# Designing a minibinder for a Pseudomonas carbohydrate-binding protein

Our target was a carbohydrate-binding protein from Pseudomonas, and its site was a short beta strand with neighboring loops.

The target sequence, possibly one domain of the protein: MSRNCYLLPLGFVLSAMLPAVADAGATWTYLYLEANFRCDNGVTAQGYSVYAVGNVPELGNWDTEKAVLLGSAAYPSWSGKIKFTKAKPGDVIEWKCIIRNEKPPYDVKTWQSGPDNQVTMTFSASLQTTGQF

The starting design, a 93-residue minibinder: QEPAGVLEIEISTSGRARFRLRNPRVLRRSRRDFRRLARREARRLAPGLSPREFLRSLTRASAHAEPGGFLAAFLNENPELADYEVRYRVVDD

Predicted starting complex, target first:
């Protein structure tokens, strides 16, 4: 019981002496930034799907060929959860909905009109960001 | 069910910072230990943030029983402390 509560901020330098041993015996739990993306009114012809494209690597850095395919289970709303490993809380991600052919991926039919959608990243299981056609 | 043990937190790319906290709900009930942590860490982790503000954010985060909820709440209020890889584990002391 005397082992159970050690708040050792300065002692963390000493804890660094044993990180390999501690890592070998325990499983790390990771916190990820993620958001639920939704594009509404995504009416598509055969062969076309709705994708999210935006200003971060996970959204293709505005390269529509690297955009993220969204799911059509609630057609004509398209949605998907996207994880961000290159972002921090407080970062603002800019993105748009596009309708694009699956093959070839350079065949973009439609861009969402108007200004870019934005989402401010925070650790939340329910973070939602929405665009529409 | 409250987890037992020490919560170890690692923030990997802004410089390695490790907290060792007993179960956040138990730690909150031991306010002396919580205040001690806040005083020691405020200058190191949040150089633009007063120890009082740091303590308040830790106190708010400690309302979360789950270690992940604690860490998420804390980093949402202190985004400058977060980085690209945030992880935790419960270790048995």

The binder's third strand paired with the target's, with backbone hydrogen bonds from binder Val86 to target Leu31 and from binder Tyr88 to target Thr29. Binder side chains gathered around the target's Trp28 and Tyr30, while the binder's third helix covered target Leu31, Thr122 and Phe123.

All the complexes were modeled, so every binding outcome was a prediction and none a measurement. A script chose the substitutions, building each variant from the best design so far, which I call the parent.

## The third strand and the surrounding scaffold

We began with Y88F in the binder's third strand, and predicted affinity fell sharply. Tyr88 had rested against target Thr29 and Leu31, but the variant could not be placed reliably on the target. Phenylalanine lacks only the hydroxyl, so that group seemed to matter, although no hydrogen bond to the target explained why.

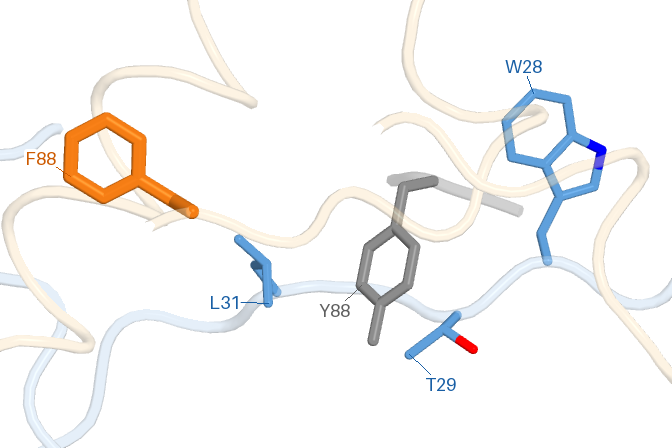
Y88F overlaid on the parent's pose, with the old side chain in gray, the new one in orange, and target Trp28, Thr29 and Leu31 in blue. Only one of the repeated predictions is pictured each time, with dashes for its possible hydrogen bonds; a bond that most other predictions lack is treated as absent in the text.

S62E, in a binder loop, left predicted affinity about level. The binder adopted a different pose, but neither the serine nor the longer, negatively charged glutamate kept in touch with the target. The parent was retained.

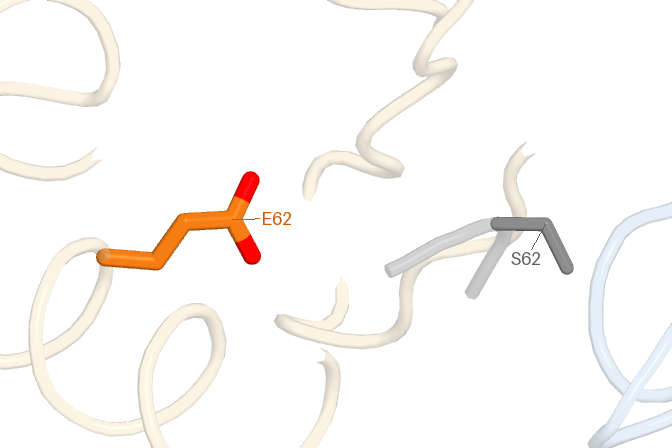
S62E with the parent overlaid on the new pose and no target residue near enough to draw.

With V6I in the first strand, predicted affinity was essentially unchanged. The pose shifted, yet neither side chain made lasting contact with the target. The extra carbon was apparently tolerated, but it was not carried forward.

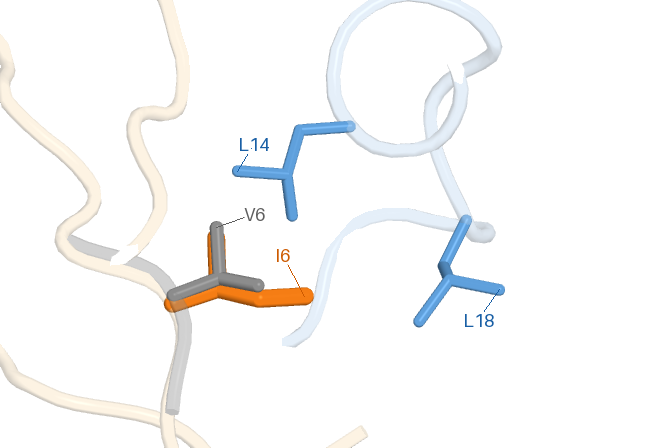
V6I near target Leu14 and Leu18, with the parent overlaid on the new pose.

Combining F19K in the second strand with R87L in the third made predicted affinity fall steeply, and no convincing complex emerged. Binder Arg87 had lain against target Trp28 and Tyr30 and hydrogen-bonded to the latter, which a leucine side chain cannot do. Binder Phe19 had no regular target partner, though a charge there might have disturbed the fold. Either substitution could have been responsible.

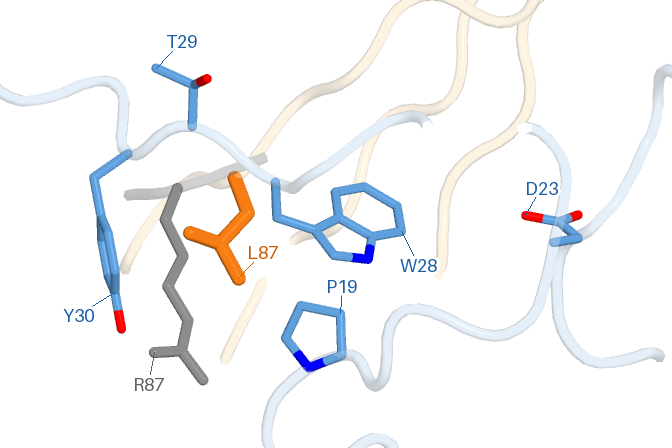
R87L with target Pro19, Asp23, Trp28, Thr29 and Tyr30.

V86K and Y88F, both in the third strand, together brought a large fall in predicted affinity. The original residues had supplied the backbone pairing and both touched target Leu31, whereas the variant had no dependable pose. Lysine may have sat poorly beside that hydrophobic residue, but Y88F had already been costly alone, so its effect could not be separated.

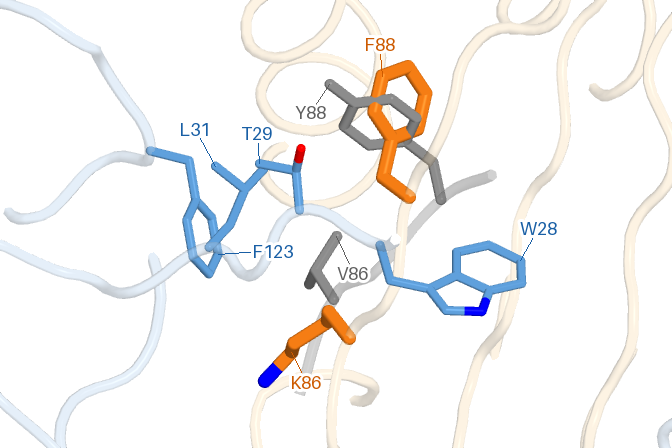
V86K and Y88F with target Trp28, Thr29, Leu31 and Phe123.

## The third helix and the loops

When G5T in a loop accompanied N76G in the third helix, predicted affinity fell a long way. Binder Asn76 had nestled against target Thr122 and Phe123, hydrogen-bonding to the former and to the backbone of the latter. Glycine has no side chain for this and tends to loosen helices. That could explain why the binder's placement became uncertain, though G5T may have contributed.

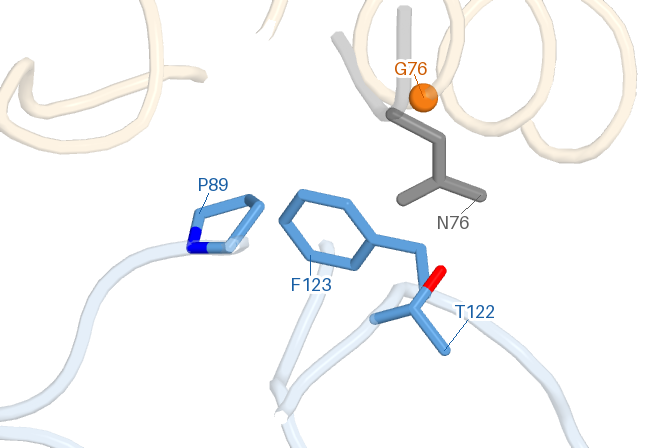
N76G overlaid on the parent's pose, beside target Pro89, Thr122 and Phe123.

A72D in the third helix came with R89L in the third strand, and predicted affinity fell heavily. Binder Ala72 had touched target Phe123, and binder Arg89 had leaned on target Trp28, but the variant gave no trustworthy arrangement. A carboxylate against a phenyl ring is generally unfavorable, and leucine lacks arginine's reach and charge, so both were plausible causes.

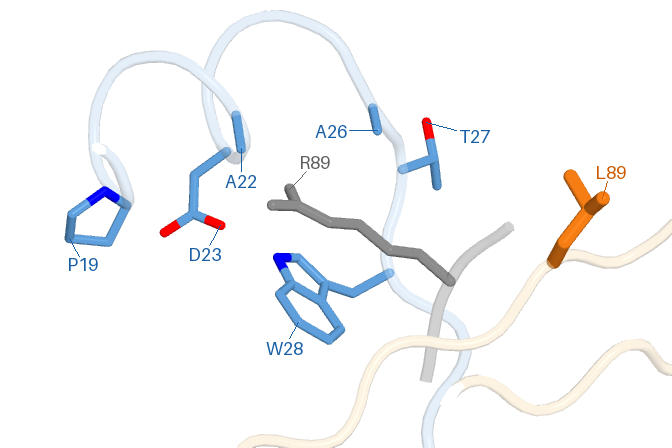
R89L overlaid on the parent's pose, with target residues including Ala26, Thr27 and Trp28.

With the loop substitutions N23D and E66D, predicted affinity rose. Neither position held a steady target contact before or after, but the pose shifted. Binder Leu75 reached target Leu31, and binder Arg89 gained a hydrogen bond to the backbone of target Ala26. Meanwhile binder Ala82 left target Pro89, and binder Val86 stopped pressing on target Leu31. The benefit may have been indirect, and neither substitution could be credited alone. This variant became the parent.

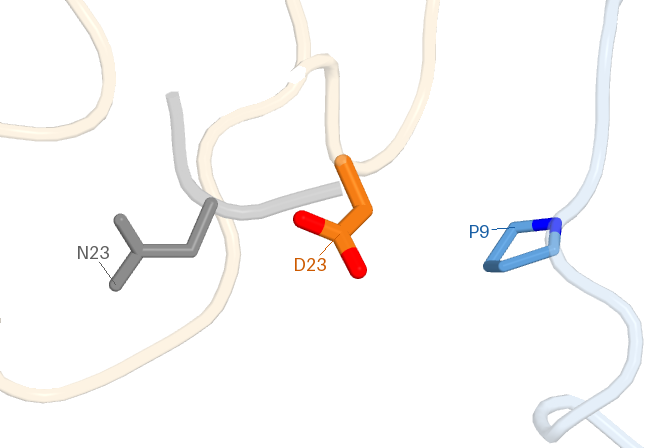
N23D near target Pro9, with the earlier binder overlaid on the new pose.

## The binder's strands and the target's Leu31

A17Q, in the second strand, made predicted affinity fall, and the parent stayed. The pose moved, but neither alanine nor the larger, polar glutamine consistently reached the target, so the contacts offered no explanation.

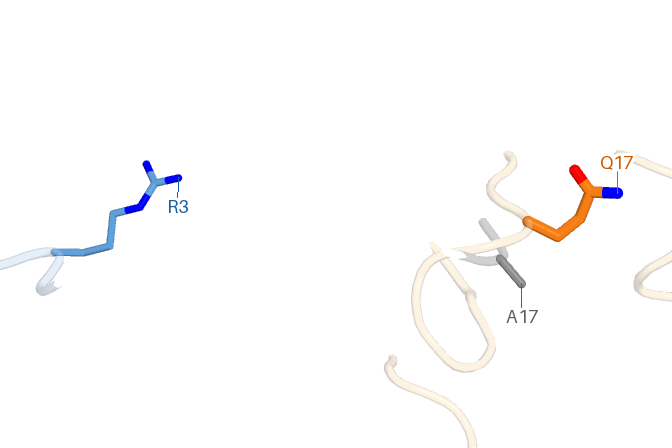
A17Q with target Arg3.

For V86T in the third strand, predicted affinity rose. The backbone hydrogen bond to target Leu31 persisted through a shift in pose. Threonine keeps valine's branched, strand-favoring shape while replacing a methyl with a hydroxyl. Since the valine side chain no longer lay against that leucine, a small polar group may have suited the position better, although no new contact there confirmed this. V86T joined N23D and E66D in the parent.

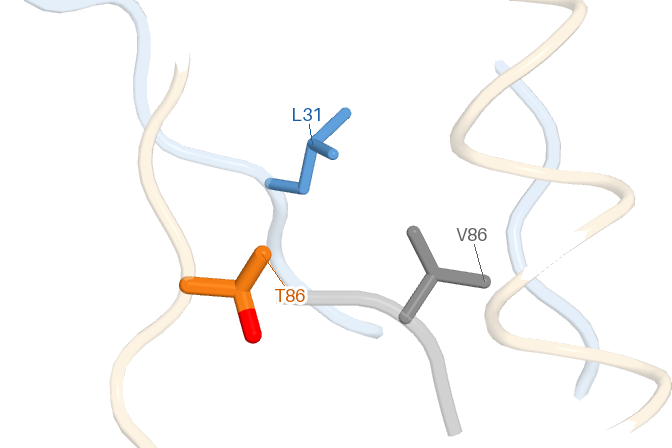
V86T beside target Leu31, with the earlier binder overlaid on the new pose.

L71Y, in the third helix, produced a steep fall in predicted affinity. The tyrosine touched target Leu31 just as the leucine had, but the binder took a different pose. Perhaps the larger ring did not fit the original arrangement. Notice that keeping a contact was no guarantee of keeping the fit.

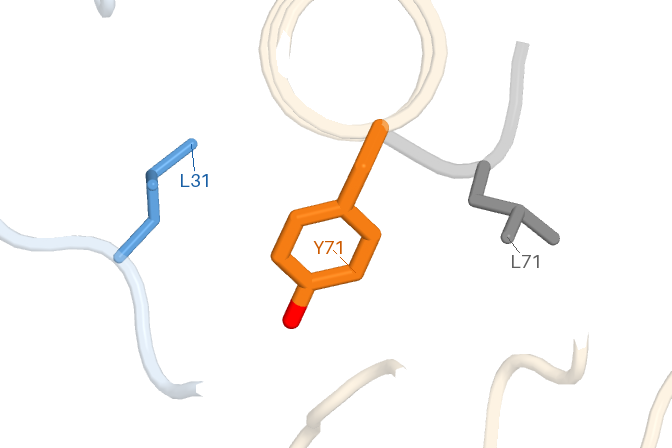
L71Y beside target Leu31, with the parent overlaid on the new pose.

## Opposite the target's Trp28 and Tyr30

E85P and R89W changed the third strand together, and predicted affinity fell sharply, leaving no reliable pose. In this parent, binder Glu85 touched target Tyr30, while binder Arg89 lay against target Gly25 and Trp28 and hydrogen-bonded to the Gly25 backbone. Proline may have distorted the strand, and tryptophan may have been unable to reproduce the arginine's bond.

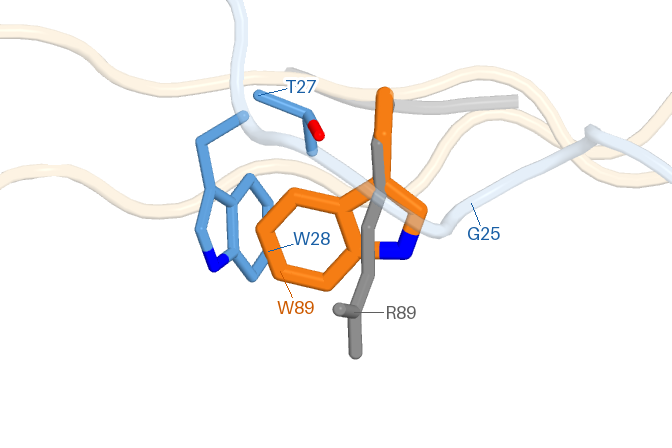
R89W overlaid on the parent's pose, beside target Gly25, Thr27 and Trp28.

R87L then appeared alone, and the fall in predicted affinity was large. Binder Arg87 had spanned target Trp28 and Tyr30, with a hydrogen bond to the tyrosine, whereas the leucine variant could not be positioned with confidence. Here the substitution was isolated. Arginine's flat, positively charged tip suits aromatic rings, and hydrophobicity alone apparently could not replace it.

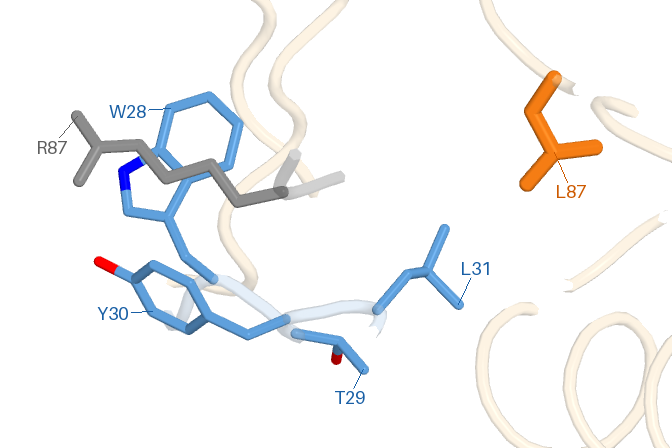
R87L overlaid on the parent's pose, beside target Trp28, Thr29, Tyr30 and Leu31.

Pairing T86W with R87H in the same strand sent predicted affinity far below the parent's. In a different pose, binder Trp86 kept the backbone bond to target Leu31 and also pressed against it. Binder His87 still met target Trp28 and Tyr30, but the hydrogen bond was gone. That loss, the tryptophan's bulk, or both may have outweighed the added contact.

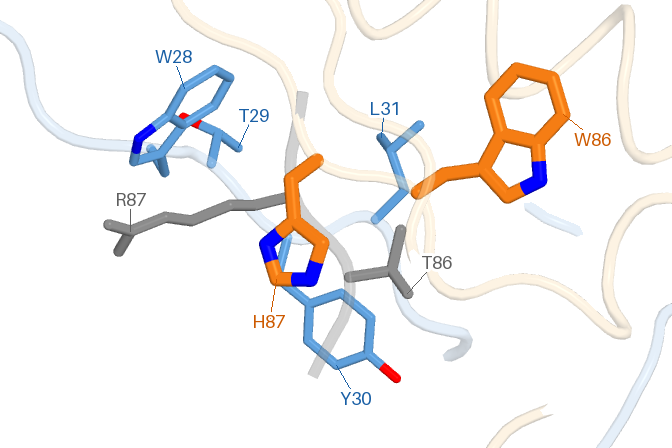
T86W and R87H beside target Trp28, Thr29, Tyr30 and Leu31, with the parent overlaid on the new pose.

## The target's Leu31 patch and the interface margins

With L75E in the third helix, predicted affinity fell dramatically. Binder Leu75 had bridged target Leu31 and Phe123, and the glutamate variant found no well-defined placement. The likely reason was the cost of burying a charge between hydrophobic side chains.

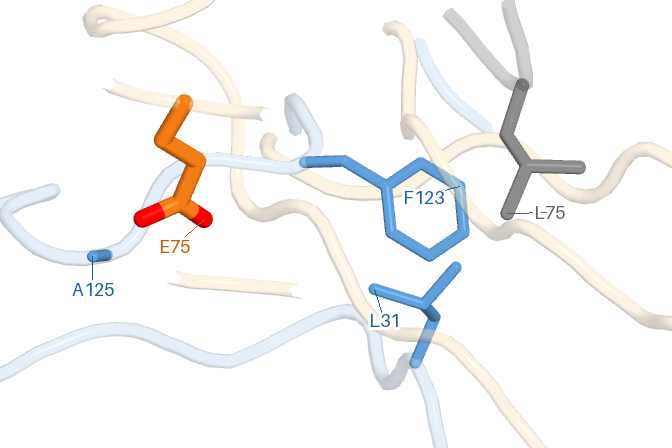
L75E overlaid on the parent's pose, beside target Leu31, Phe123 and Ala125.

Y88H, in the third strand, led to a deep fall in predicted affinity. Binder Tyr88 had paired with the backbone of target Thr29 and covered both that residue and Leu31. With histidine, the modeled complex was uncertain. A smaller, more polar ring presumably could not fill the same space.

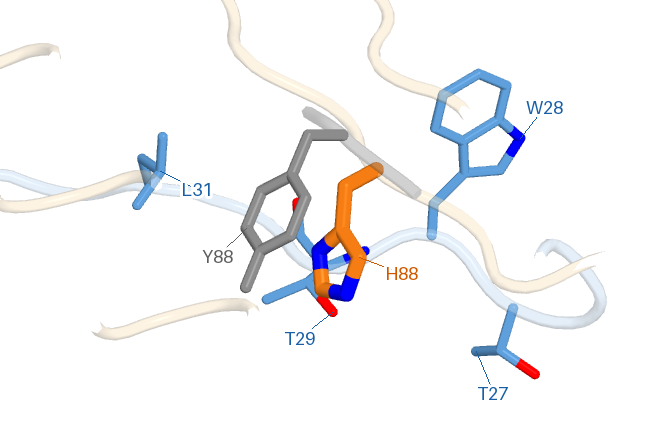
Y88H overlaid on the parent's pose, beside target Thr27, Trp28, Thr29 and Leu31.

Y88F returned on the current parent, and predicted affinity fell steeply. This time there was a shifted pose to inspect, in which phenylalanine kept the backbone bond to target Thr29 and the contacts with Thr29 and Leu31. The contacts therefore did not explain the fall. The hydroxyl might have supported the binder's own structure, but that remained a guess.

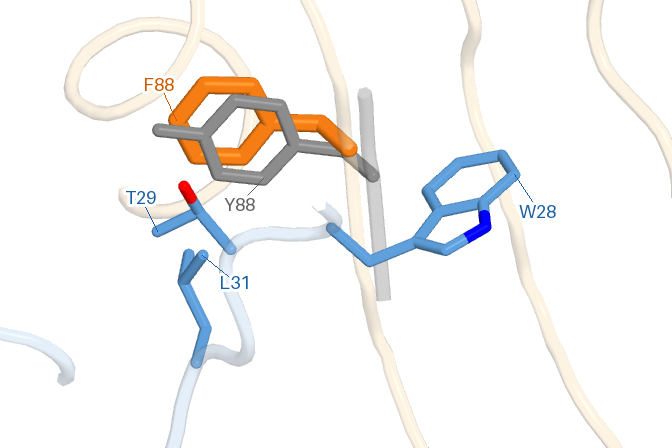
Y88F with target Trp28, Thr29 and Leu31.

When L71H in the third helix was combined with V91R in the third strand, predicted affinity fell greatly, and no credible pose remained. Binder Leu71 had sat against target Leu31, while binder Val91 had no consistent target contact. A polar ring on that hydrophobic patch was the natural suspect, in keeping with L71Y, but the arginine could not be ruled out.

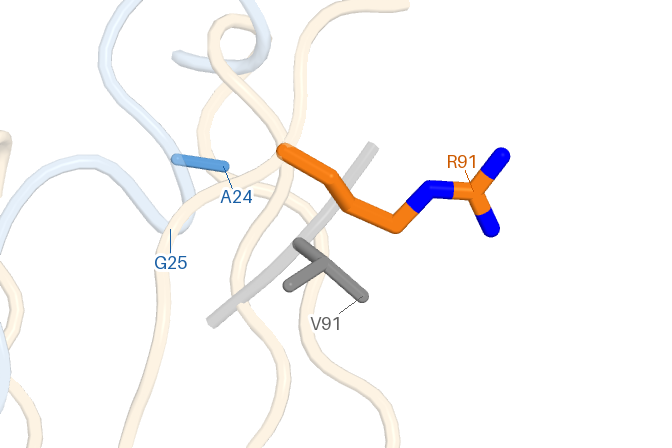
V91R overlaid on the parent's pose, near target Ala24 and Gly25.

The loop substitutions D23N and S50T made predicted affinity fall. Neither position engaged the target steadily in either design, although the pose shifted and binder Phe19 met target Leu8. The result fitted a role for binder Asp23 in the earlier rise, but that position was never changed alone.

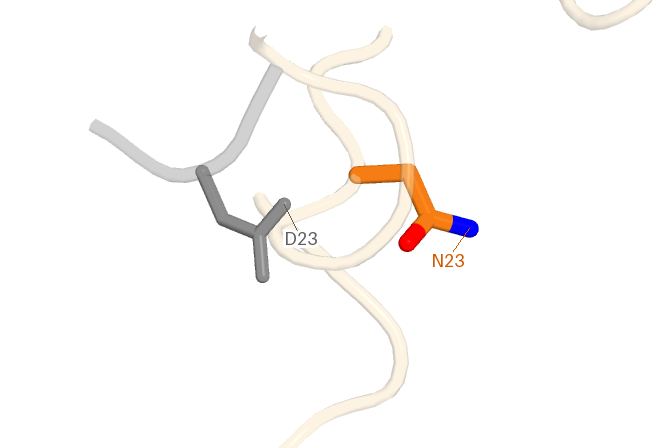
D23N with the parent overlaid on the new pose and no target residue near enough to draw.

## The interface as a whole

The best design carried N23D, E66D and V86T. Its predicted affinity stood far above that of the start, and its interface was modeled with confidence.

Its sequence: QEPAGVLEIEISTSGRARFRLRDPRVLRRSRRDFRRLARREARRLAPGLSPREFLRSLTRASAHADPGGFLAAFLNENPELADYETRYRVVDD

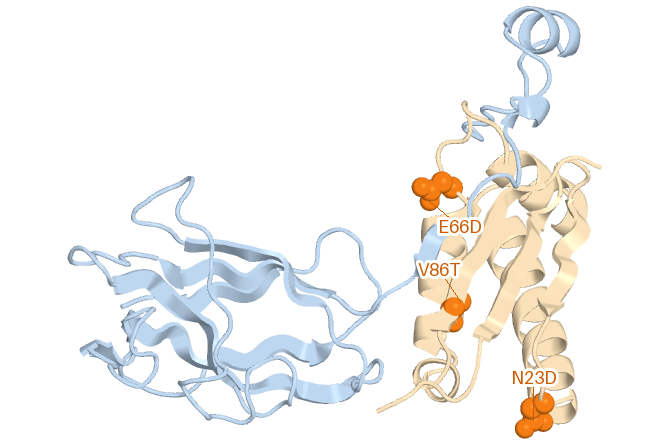
The whole final complex, with the target in pale blue, the binder in pale orange and the side chains that differ from the start as orange spheres.

So what did this target want? The predictions favored a binder strand paired with target Thr29 and Leu31, carrying threonine at position 86, arginine at 87 and tyrosine, hydroxyl included, at 88. Binder Arg87 spanned target Trp28 and Tyr30, with binder Glu8, Glu10 and Arg89 also surrounding the tryptophan. On the third helix, they favored leucines at 71 and 75 against the hydrophobic patch of target Leu31 and Phe123.

Other preferences were less certain. A small alanine at binder position 72, a hydrogen-bonding asparagine at 76, the arginine at 89 and the loop aspartates at 23 and 66 were supported only by paired substitutions. Binder Glu8 and Glu10 were never varied, nor was Asp83, which formed a salt bridge with target Lys88 in the final model.

The predictions argued against a charge or a bulky polar ring on the hydrophobic patch, and against replacing binder Arg87 or Tyr88. They favored keeping that core intact, with only modest changes of similar size in and around it.